Reshaping a nanobody against a KaiC domain protein

The starting design is a 116-residue nanobody that sits against the helices and a short strand of its target, a KaiC domain-containing protein from Thermoprotei. All structures and verdicts on binding here come from computation, with nothing measured.

Target: MSGYHLYYETVPTGIEGLDTIIGGGFIRGRTYLISGETGTAKTLTALTFLIQGALKYGEPGIYISVDETYEQFVEGARRFGWDIEDLRARGLIEVLVPEMDIVERIREKDPTAIAKSLVVSIREYVAALNAQRLVIDPIAPLVSLDKDVQVLREYIRVLVMSIEREIGTTNIITTEIPSGSGAISRYGVEEFLATGVFIMGIAKARDGSFKRVMFVRKMRWSPVHPGIYEIEIIPKAGIVVKGQVKEPLVPVTYLPTL

Starting nanobody: EVKLVESGGGLVQPGGSLRLSCAASGSLSSLFVVGWYRQTPGKQRDLVADILLFGWTNYGDSVKGRFTISRDNTKNTVYLQMNSLKPEDTAVYYCYGRPPGGGQYWGQGTQVTVSS

In silico complex, binder last:
């Protein structure tokens, strides 16, 4: 069989309705950004990718929980019908919770060194679990933008580039857009590192109903169907992408200009 | 097969300390995750703490800051140092281990009672 049709191996996301929109799935070994304001289902989208990857496609995954305790994460997932401790016991998912003082460590030491140390640790757990998928949620701790932005940009850049070069998992990173900022990402670097960018939002339809939406903003090396897509949250299935929204919407959370 | 045997349980006054030990019959380093769960009557087992192969730890919220998990591969033993004990820490404590790729090993449990 000719190899021409296999230059980019696609990975099924496990997010129902997404793969057809983005040309079949994610590109193996690449990184995808989920951004949005608080409460727009970023974590659930990333978790859908990870858990459905393990359950439907036999691809073990690692979740790095930066801003939540282990117990908060486990209880949150249970409310959507996912038993994290059972998935861990089956060798399908692992949860890594970094120390809560990661920001202070980055400030006190070279951010490149801290990112590299984290990459070494992730690589060891990926190898031990034979993990194929990685989620870092969020990619960096939530901090004051004024004091720490350049330090965290360097940390994020080294972390993402090193994961892709040295580990080879298919990755989702998340970032929270500050309300009112108009930004695509929190630190202004995430979207340039990612092969694809999805912005989660809430908008109001003409009939007055609120809709959860996903804006597919960037997809390198793949066909893209631009637009805003309605999503639903379905227990055990996770995020399901519905049809493209054809009517005008009034954004409730930030959405980039169409 | 790995067998896990707990020790160090007992009766302690509020504010006191205990150190639980879990001895593994096989190599402790063959376990990807080792740790402790606890169970009170009529409730499910809750994670107390675990330590992953390369040193990362997880703690239940109610014990974080008071309990410390460690492993000593040369002694083939996992430890739980329990400080500032409270009556609500009263439970049966089970040692737990999981190899890479899944599976579970459980100890028989040791009673910890925190009471005046």
């Amino acid at each position: 069989m000719s190899g021409y049709h296999l230059y980019y191996e696609t990975v099924p996301t496990g997010i129902e309705g997404l793969d057809t929109i983005i040309g079949g799935g994610f590109i193996r070994g690449r990184t995808y950004l989920i951004s949005g304001e608080t409460g727009t289902a970023k974590t659930l989208t990333a978790l859908t990718f990870l858990i459905q990857g393990a359950l439907k496609y036999g691809e073990p995954g690692i979740y790095i929980s930066v801003d939540e305790t282990y117990e908060q994460f486990v209880e949150g997932a249970r409310r959507f019908g996912w038993d994290i401790e059972d998935l861990r016991a089956r060798g399908l998912i692992e949860v890594l919770v970094p120390e809560m003082d990661i920001v202070e460590r980055i400030r006190e030491k070279d951010p490149t060194a801290i990112a590299k140390s984290l990459v070494v640790s992730i690589r060891e757990y990926v190898a031990a679990l034979n993990a194929q998928r990685l989620v870092i949620d969020p990619i960096a701790p939530l901090v004051s933008l004024d004091k720490d932005v350049q330090v965290l940009r360097e940390y994020i850049r080294v972390l993402v580039m090193s994961i892709e070069r040295e580990i080879g998992t298919t990755n989702i990173i998340t970032t929270e857009i500050p309300s009112g900022s108009g930004a695509i990402s929190r630190y202004g670097v995430e979207e340039f590192l990612a092969t694809g960018v999805f912005i989660m939002g809430i908008a109001k339809a003409r009939d007055g109903s609120f809709k959860r939406v996903m804006f597919v903003r960037k997809m390198r090396w793949s066909p893209v169907h631009p637009g805003i897509y309605e999503i639903e949250i379905i227990p055990k299935a996770g995020i399901v992408v519905k049809g493209q929204v054809k009517e005008p919407l009034v954004p409730v959370t930030y959405l980039p200009t169409l | 097969e790995v067998k896990l045997v707990e020790s160090g349980g007992g009766l302690v006054q509020p504010g006191g300390s205990l150190r639980l030990s879990c001895a593994a019959s096989g190599s402790l380093s063959s376990l990807f995750v080792v740790g402790w769960y606890r169970q009170t009557p009529g409730k499910q087992r809750d994670l107390v703490a675990d330590i992953l192969l390369f040193g990362w730890t997880n703690y239940g919220d109610s014990v974080k800051g008071r309990f410390t998990i460690s492993r000593d591969n040369t002694k083939n033993t996992v430890y739980l140092q329990m400080n500032s004990l409270k009556p609500e820490d009263t439970a049966v404590y089970y040692c737990y281990g999981r190899p890479p790729g899944g599976g579970q090993y459980w100890g028989q449990g040791t009673q910890v009672t925190v009471s005046s």

Numbering runs sequentially along each chain, without an antibody scheme. The nanobody's F32 in CDR1 and L52, F54 and W56 in CDR2 gather around target Y125. Its D50 and R98 form salt bridges with target R88 and E94, respectively, and CDR3 lies against target A89. Framework residues L47 and D61 meet the target's T69 to E71 stretch. Every mutation is in the nanobody and is judged against the parent sequence, the best design so far.

1. G55A with Y59R gives a large predicted loss. The backbone of G55 hydrogen-bonds to target Y125, while Y59 only grazes target Y70. The variant cannot be placed reliably. Glycine allows backbone angles that alanine resists, so CDR2 may be strained, though the new arginine could also be responsible.

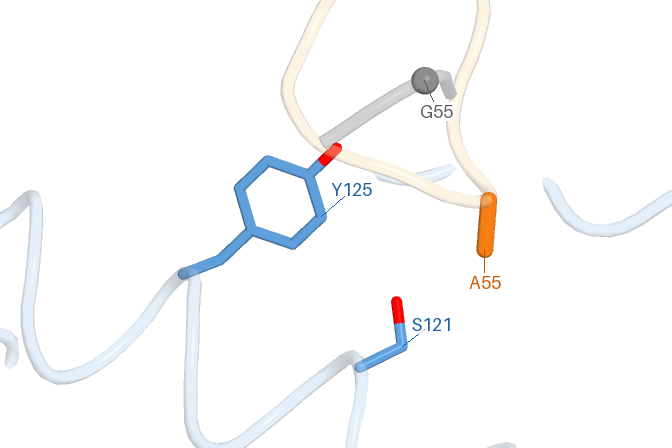
G55A overlaid on the parent pose near target S121 and Y125, with the old residue gray, the new one orange and the target blue. The close-ups each come from a single predicted structure, whose polar contacts are dashed; the text counts only contacts that most of the models share.

2. W56Y and R98G are predicted to destabilize the complex severely. W56 lies against target L96, V97, P98, L118 and Y125 and hydrogen-bonds to S121. Tyrosine offers a smaller ring, and glycine at 98 cannot pair with target E94. No dependable pose emerges.

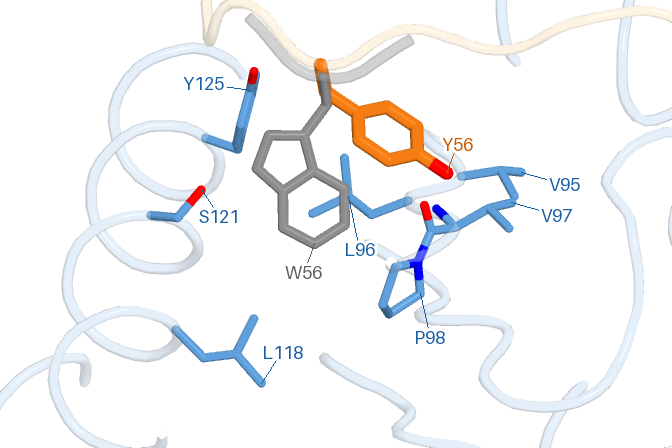
W56Y overlaid on the parent pose, among target V95 to P98, L118, S121 and Y125.

3. F32Y plus N58I is predicted to bind worse. Y32 keeps the packing on target E94, Y125 and A128, and I58 still meets target Y70. Nanobody Y37 even gains a hydrogen bond to target E85, so the contacts leave this loss unexplained.

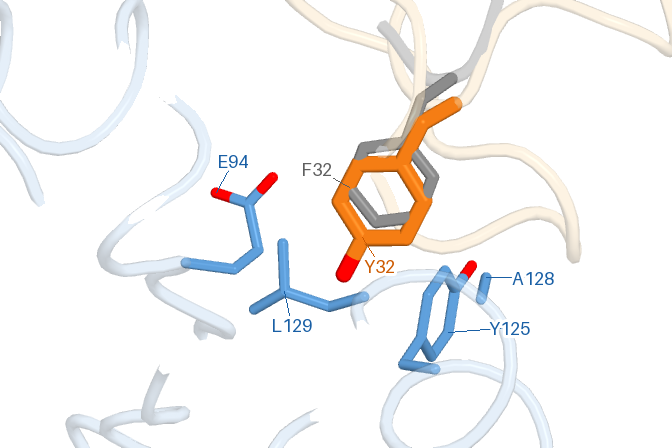
F32Y beside target E94, Y125, A128 and L129.

4. G102S and Q104I, both in CDR3, are predicted to diminish binding. Position 102 still brushes target A89 and R90 but no longer G91, and isoleucine rests on target A89 as glutamine does. Such small shifts offer no clear cause.

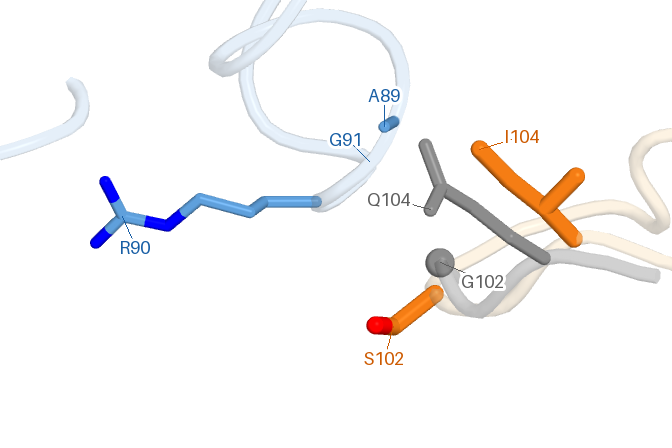
G102S and Q104I next to target A89, R90 and G91.

5. With D50G and F54L, the nanobody is predicted to bind far worse. Glycine removes the charge that pairs with target R88, and leucine replaces the ring lying on target E124 and Y125. Either could explain why the model finds no convincing placement.

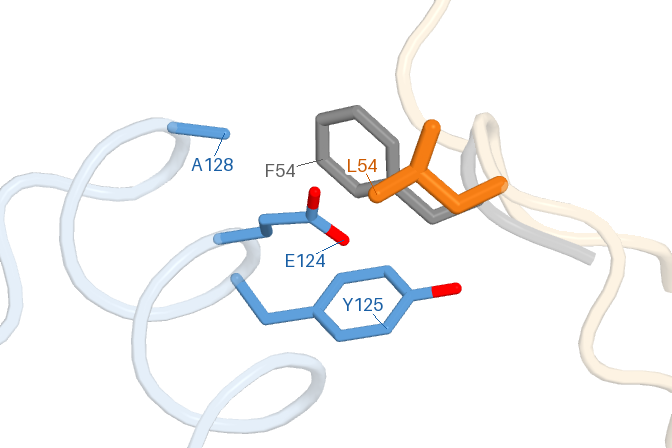
F54L overlaid on the parent pose by target E124, Y125 and A128.

6. D50Y, T57M, N58I and R98Y bring a steep predicted loss. T57 scarcely reaches target V97, and N58 sits on target Y70. The likelier trouble is that tyrosines replace the charged partners of target R88 and E94. The resulting pose is uncertain.

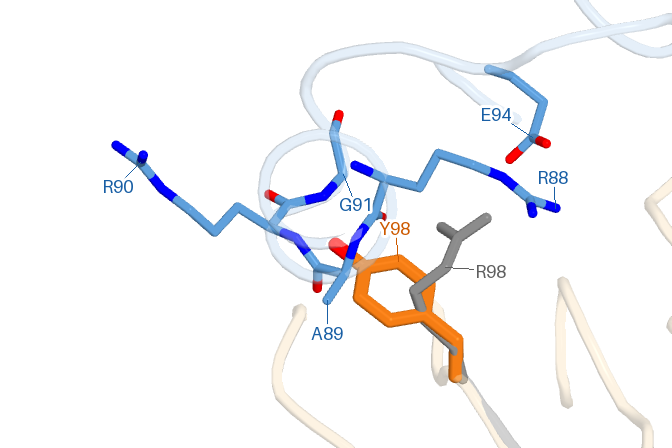
R98Y overlaid on the parent pose near target R88 to G91 and E94.

7. D50P, L52E, N58G and Y59F are predicted to diminish binding sharply, leaving no trustworthy pose. Proline forfeits the salt bridge to target R88, and glycine drops the side chain on target Y70. Glutamate at 52 would face target E94, where like charges may repel.

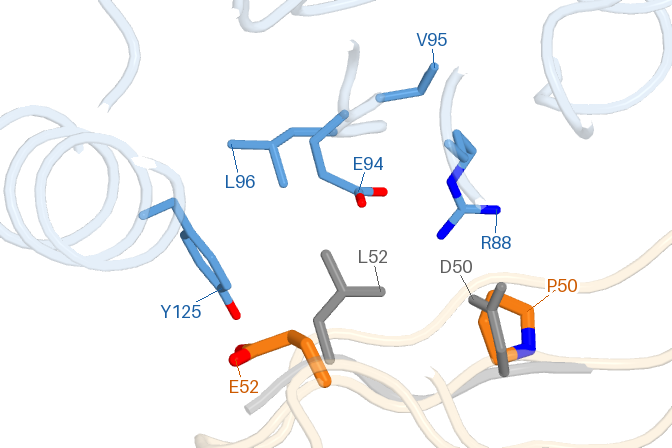
L52E and D50P overlaid on the parent pose by target R88, E94, L96 and Y125.

8. A large predicted loss follows W56I and G102E. Isoleucine is hydrophobic, but lacks tryptophan's broad face and the ring NH that can bond to target S121. Glutamate adds bulk and charge near target A89 to G91. The model cannot settle on a position for this variant.

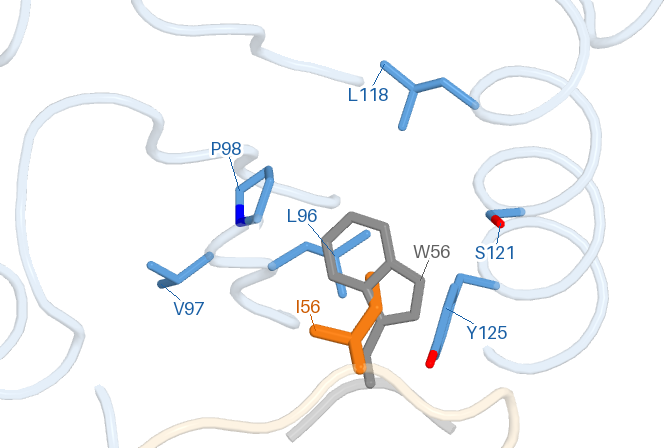
W56I among target L96 to P98, L118, S121 and Y125.

9. F32G, F54L, Y96I and R98K are predicted to destabilize the complex greatly, and no reliable pose remains. The phenylalanine rings flanking target Y125 disappear, as does the tyrosine grazing target A89. Lysine keeps the charge at 98 but may not bridge target E94 and the R88 backbone as arginine does.

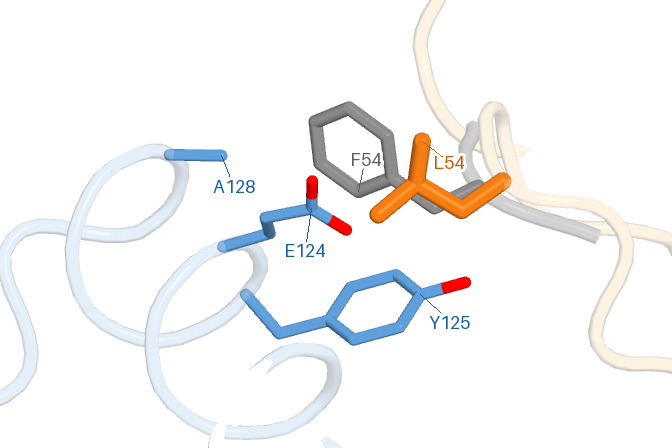
F54L overlaid on the parent pose against target E124, Y125 and A128.

10. The set F54Q, N58G, G101L and Q104N is predicted to bind much worse. A polar amide replaces the ring on target Y125, the side chains facing target Y70 and A89 vanish or shorten, and leucine enlarges a glycine near target R90. Without a credible pose, the cause stays open.

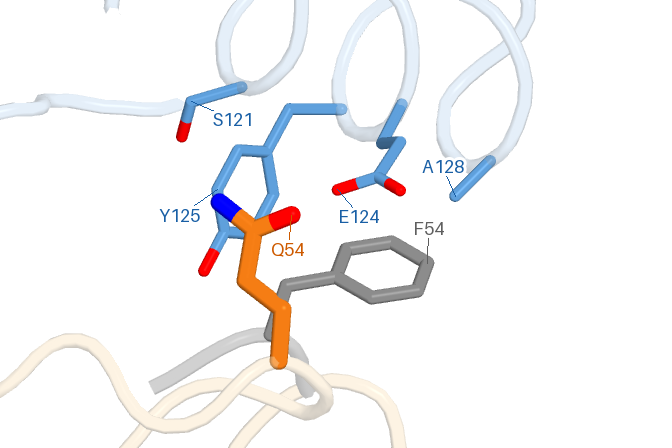
F54Q overlaid on the parent pose near target S121, E124, Y125 and A128.

11. F54E with R98A produces a heavy predicted loss, and the placement is unresolved. Glutamate would bring negative charge beside target E124, while alanine leaves target E94 without its partner. Both changes plausibly clash with what this acidic surface needs.

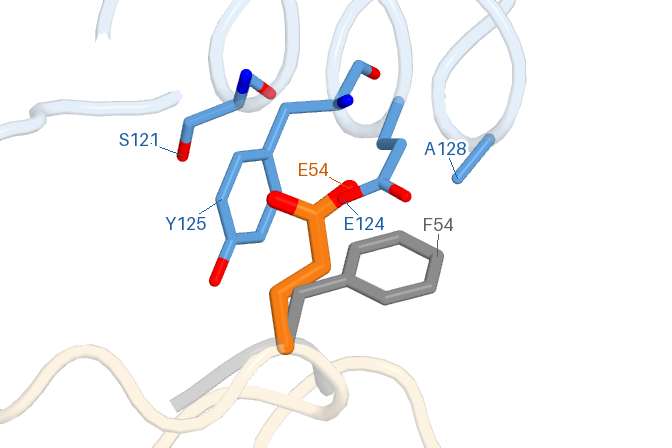
F54E overlaid on the parent pose near target S121, E124, Y125 and A128.

12. D50N and G101I are predicted to diminish binding greatly, with no firm pose. Asparagine has nearly the shape of aspartate but no charge to offer target R88. That may matter, although isoleucine could also stiffen CDR3 near target R90 and G91.

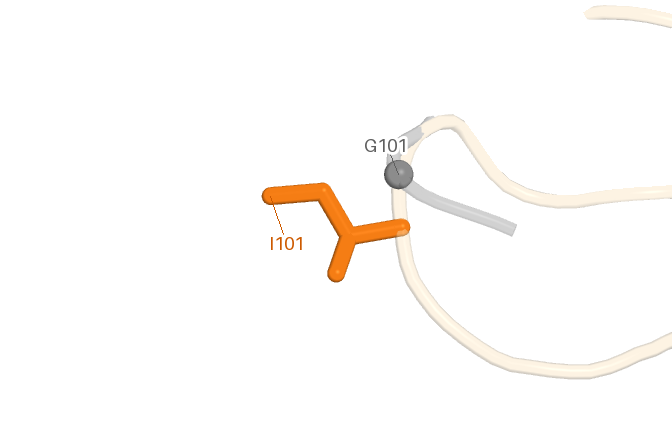
G101I overlaid on the parent pose, with no target residue close enough to draw.

13. N58W and G101I are also predicted to bind far worse. Tryptophan may crowd target Y70, but the pose is too uncertain to tell. Since D50 is intact here, the shared G101I becomes a suspect in step 12 as well.

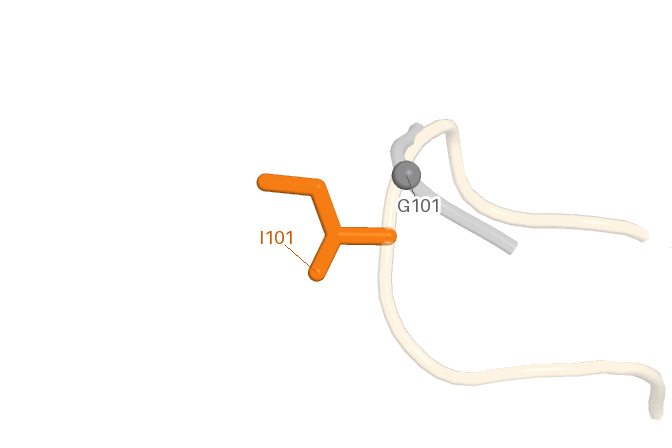
G101I laid onto the parent pose, with no target residue within drawing range.

14. V33T and L53M give a predicted gain and enter the parent sequence. T33 grazes target R88 and E94 as valine does, and its hydroxyl may suit those charged neighbors. The longer M53 brushes target A128 as well as Y125. Nanobody Y37 gains a hydrogen bond to target E85, but that also appears in step 3, so it alone does not ensure a gain.

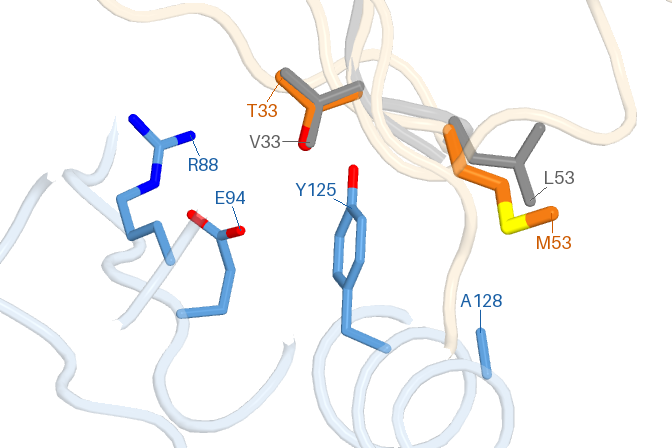
V33T and L53M near target R88, E94, Y125 and A128.

15. F32L, L52S, N58L and G101S are predicted to boost binding, and all are carried forward. L32 keeps target Y125 and L129 while giving up E94 and A128. S52 also leaves target E94 and adds a hydrogen bond to Y125, as the backbones of nanobody F54, G55 and W56 lose theirs. L58 extends from target Y70 to V97, and S101 only skims target R90. Less greasy bulk beside target E94 and wider packing at 58 may help, but no mutation is tested alone.

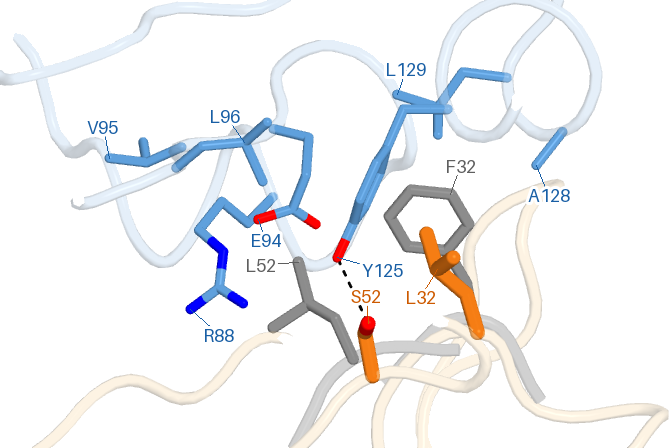
F32L and L52S by target R88, E94, Y125, A128 and L129.

16. L32M, T33I, S52D and Y96N are predicted to destabilize the complex severely. The nanobody adopts a different pose: M32 moves to target S117 and V120, I33 grazes target V120, S121 and E124, and N96 has no lasting contact. D52 bonds to target S121 instead of Y125. As in step 7, an acid at 52 may be unwelcome near target E94.

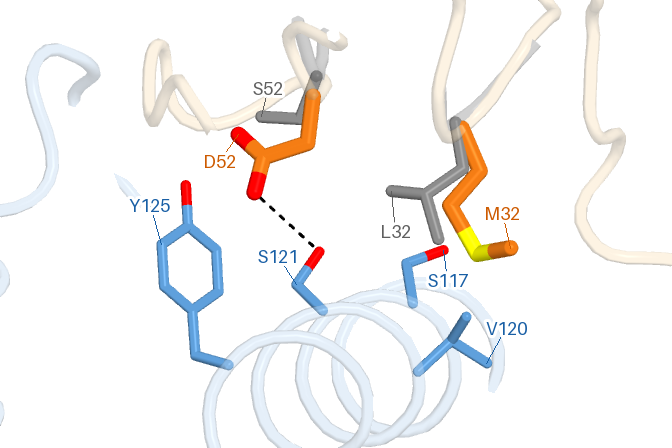
L32M and S52D with the old binder laid onto the new pose, near target S117, V120, S121 and Y125.

17. L32I, D50N, F54R and G102S end in a large predicted loss and no reliable placement. The charge facing target R88 is gone, and isoleucine changes the shape presented to target Y125 and L129. Arginine could in principle pair with target E124, but it costs the ring at 54.

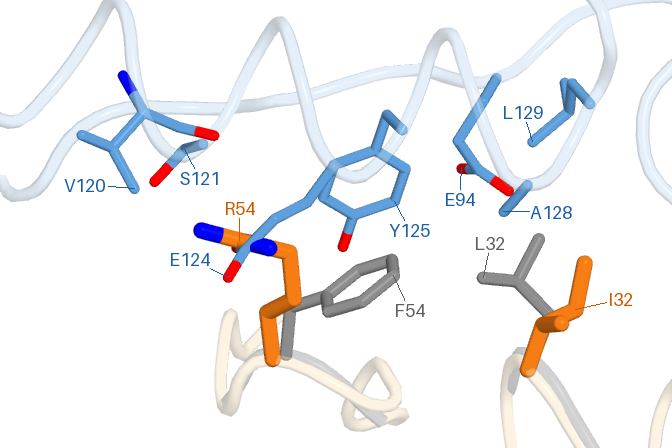
F54R and L32I overlaid on the parent pose by target E94, E124, Y125, A128 and L129.

The best design is the parent sequence from step 15, carrying F32L, V33T, L52S, L53M, N58L and G101S. It is predicted to bind far better than the start, with a confidently modelled interface.

Final nanobody: EVKLVESGGGLVQPGGSLRLSCAASGSLSSLLTVGWYRQTPGKQRDLVADISMFGWTLYGDSVKGRFTISRDNTKNTVYLQMNSLKPEDTAVYYCYGRPPSGGQYWGQGTQVTVSS

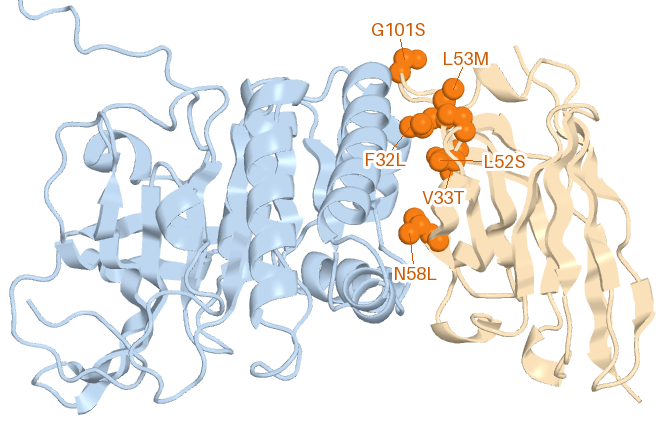
The final complex, with the target pale blue, the nanobody pale orange and side chains that differ from the start as orange spheres.

The predictions favor a binder that surrounds target Y125 with tryptophan at 56, phenylalanine at 54, leucine at 32 and a small hydrogen-bonding serine at 52. They favor aspartate at 50 for target R88, arginine at 98 for target E94, and leucine at 58 across target Y70 and V97. Because mutations always come in groups, these preferences are inferences.

Every variant that alters nanobody D50, F54, G55, W56 or R98 suffers a large predicted loss, so these look best preserved. The predictions also disfavor acids at 52 or 54 and bulky hydrophobic side chains at 101. The room for improvement appears to lie in modest, uncharged changes around that aromatic and charged core.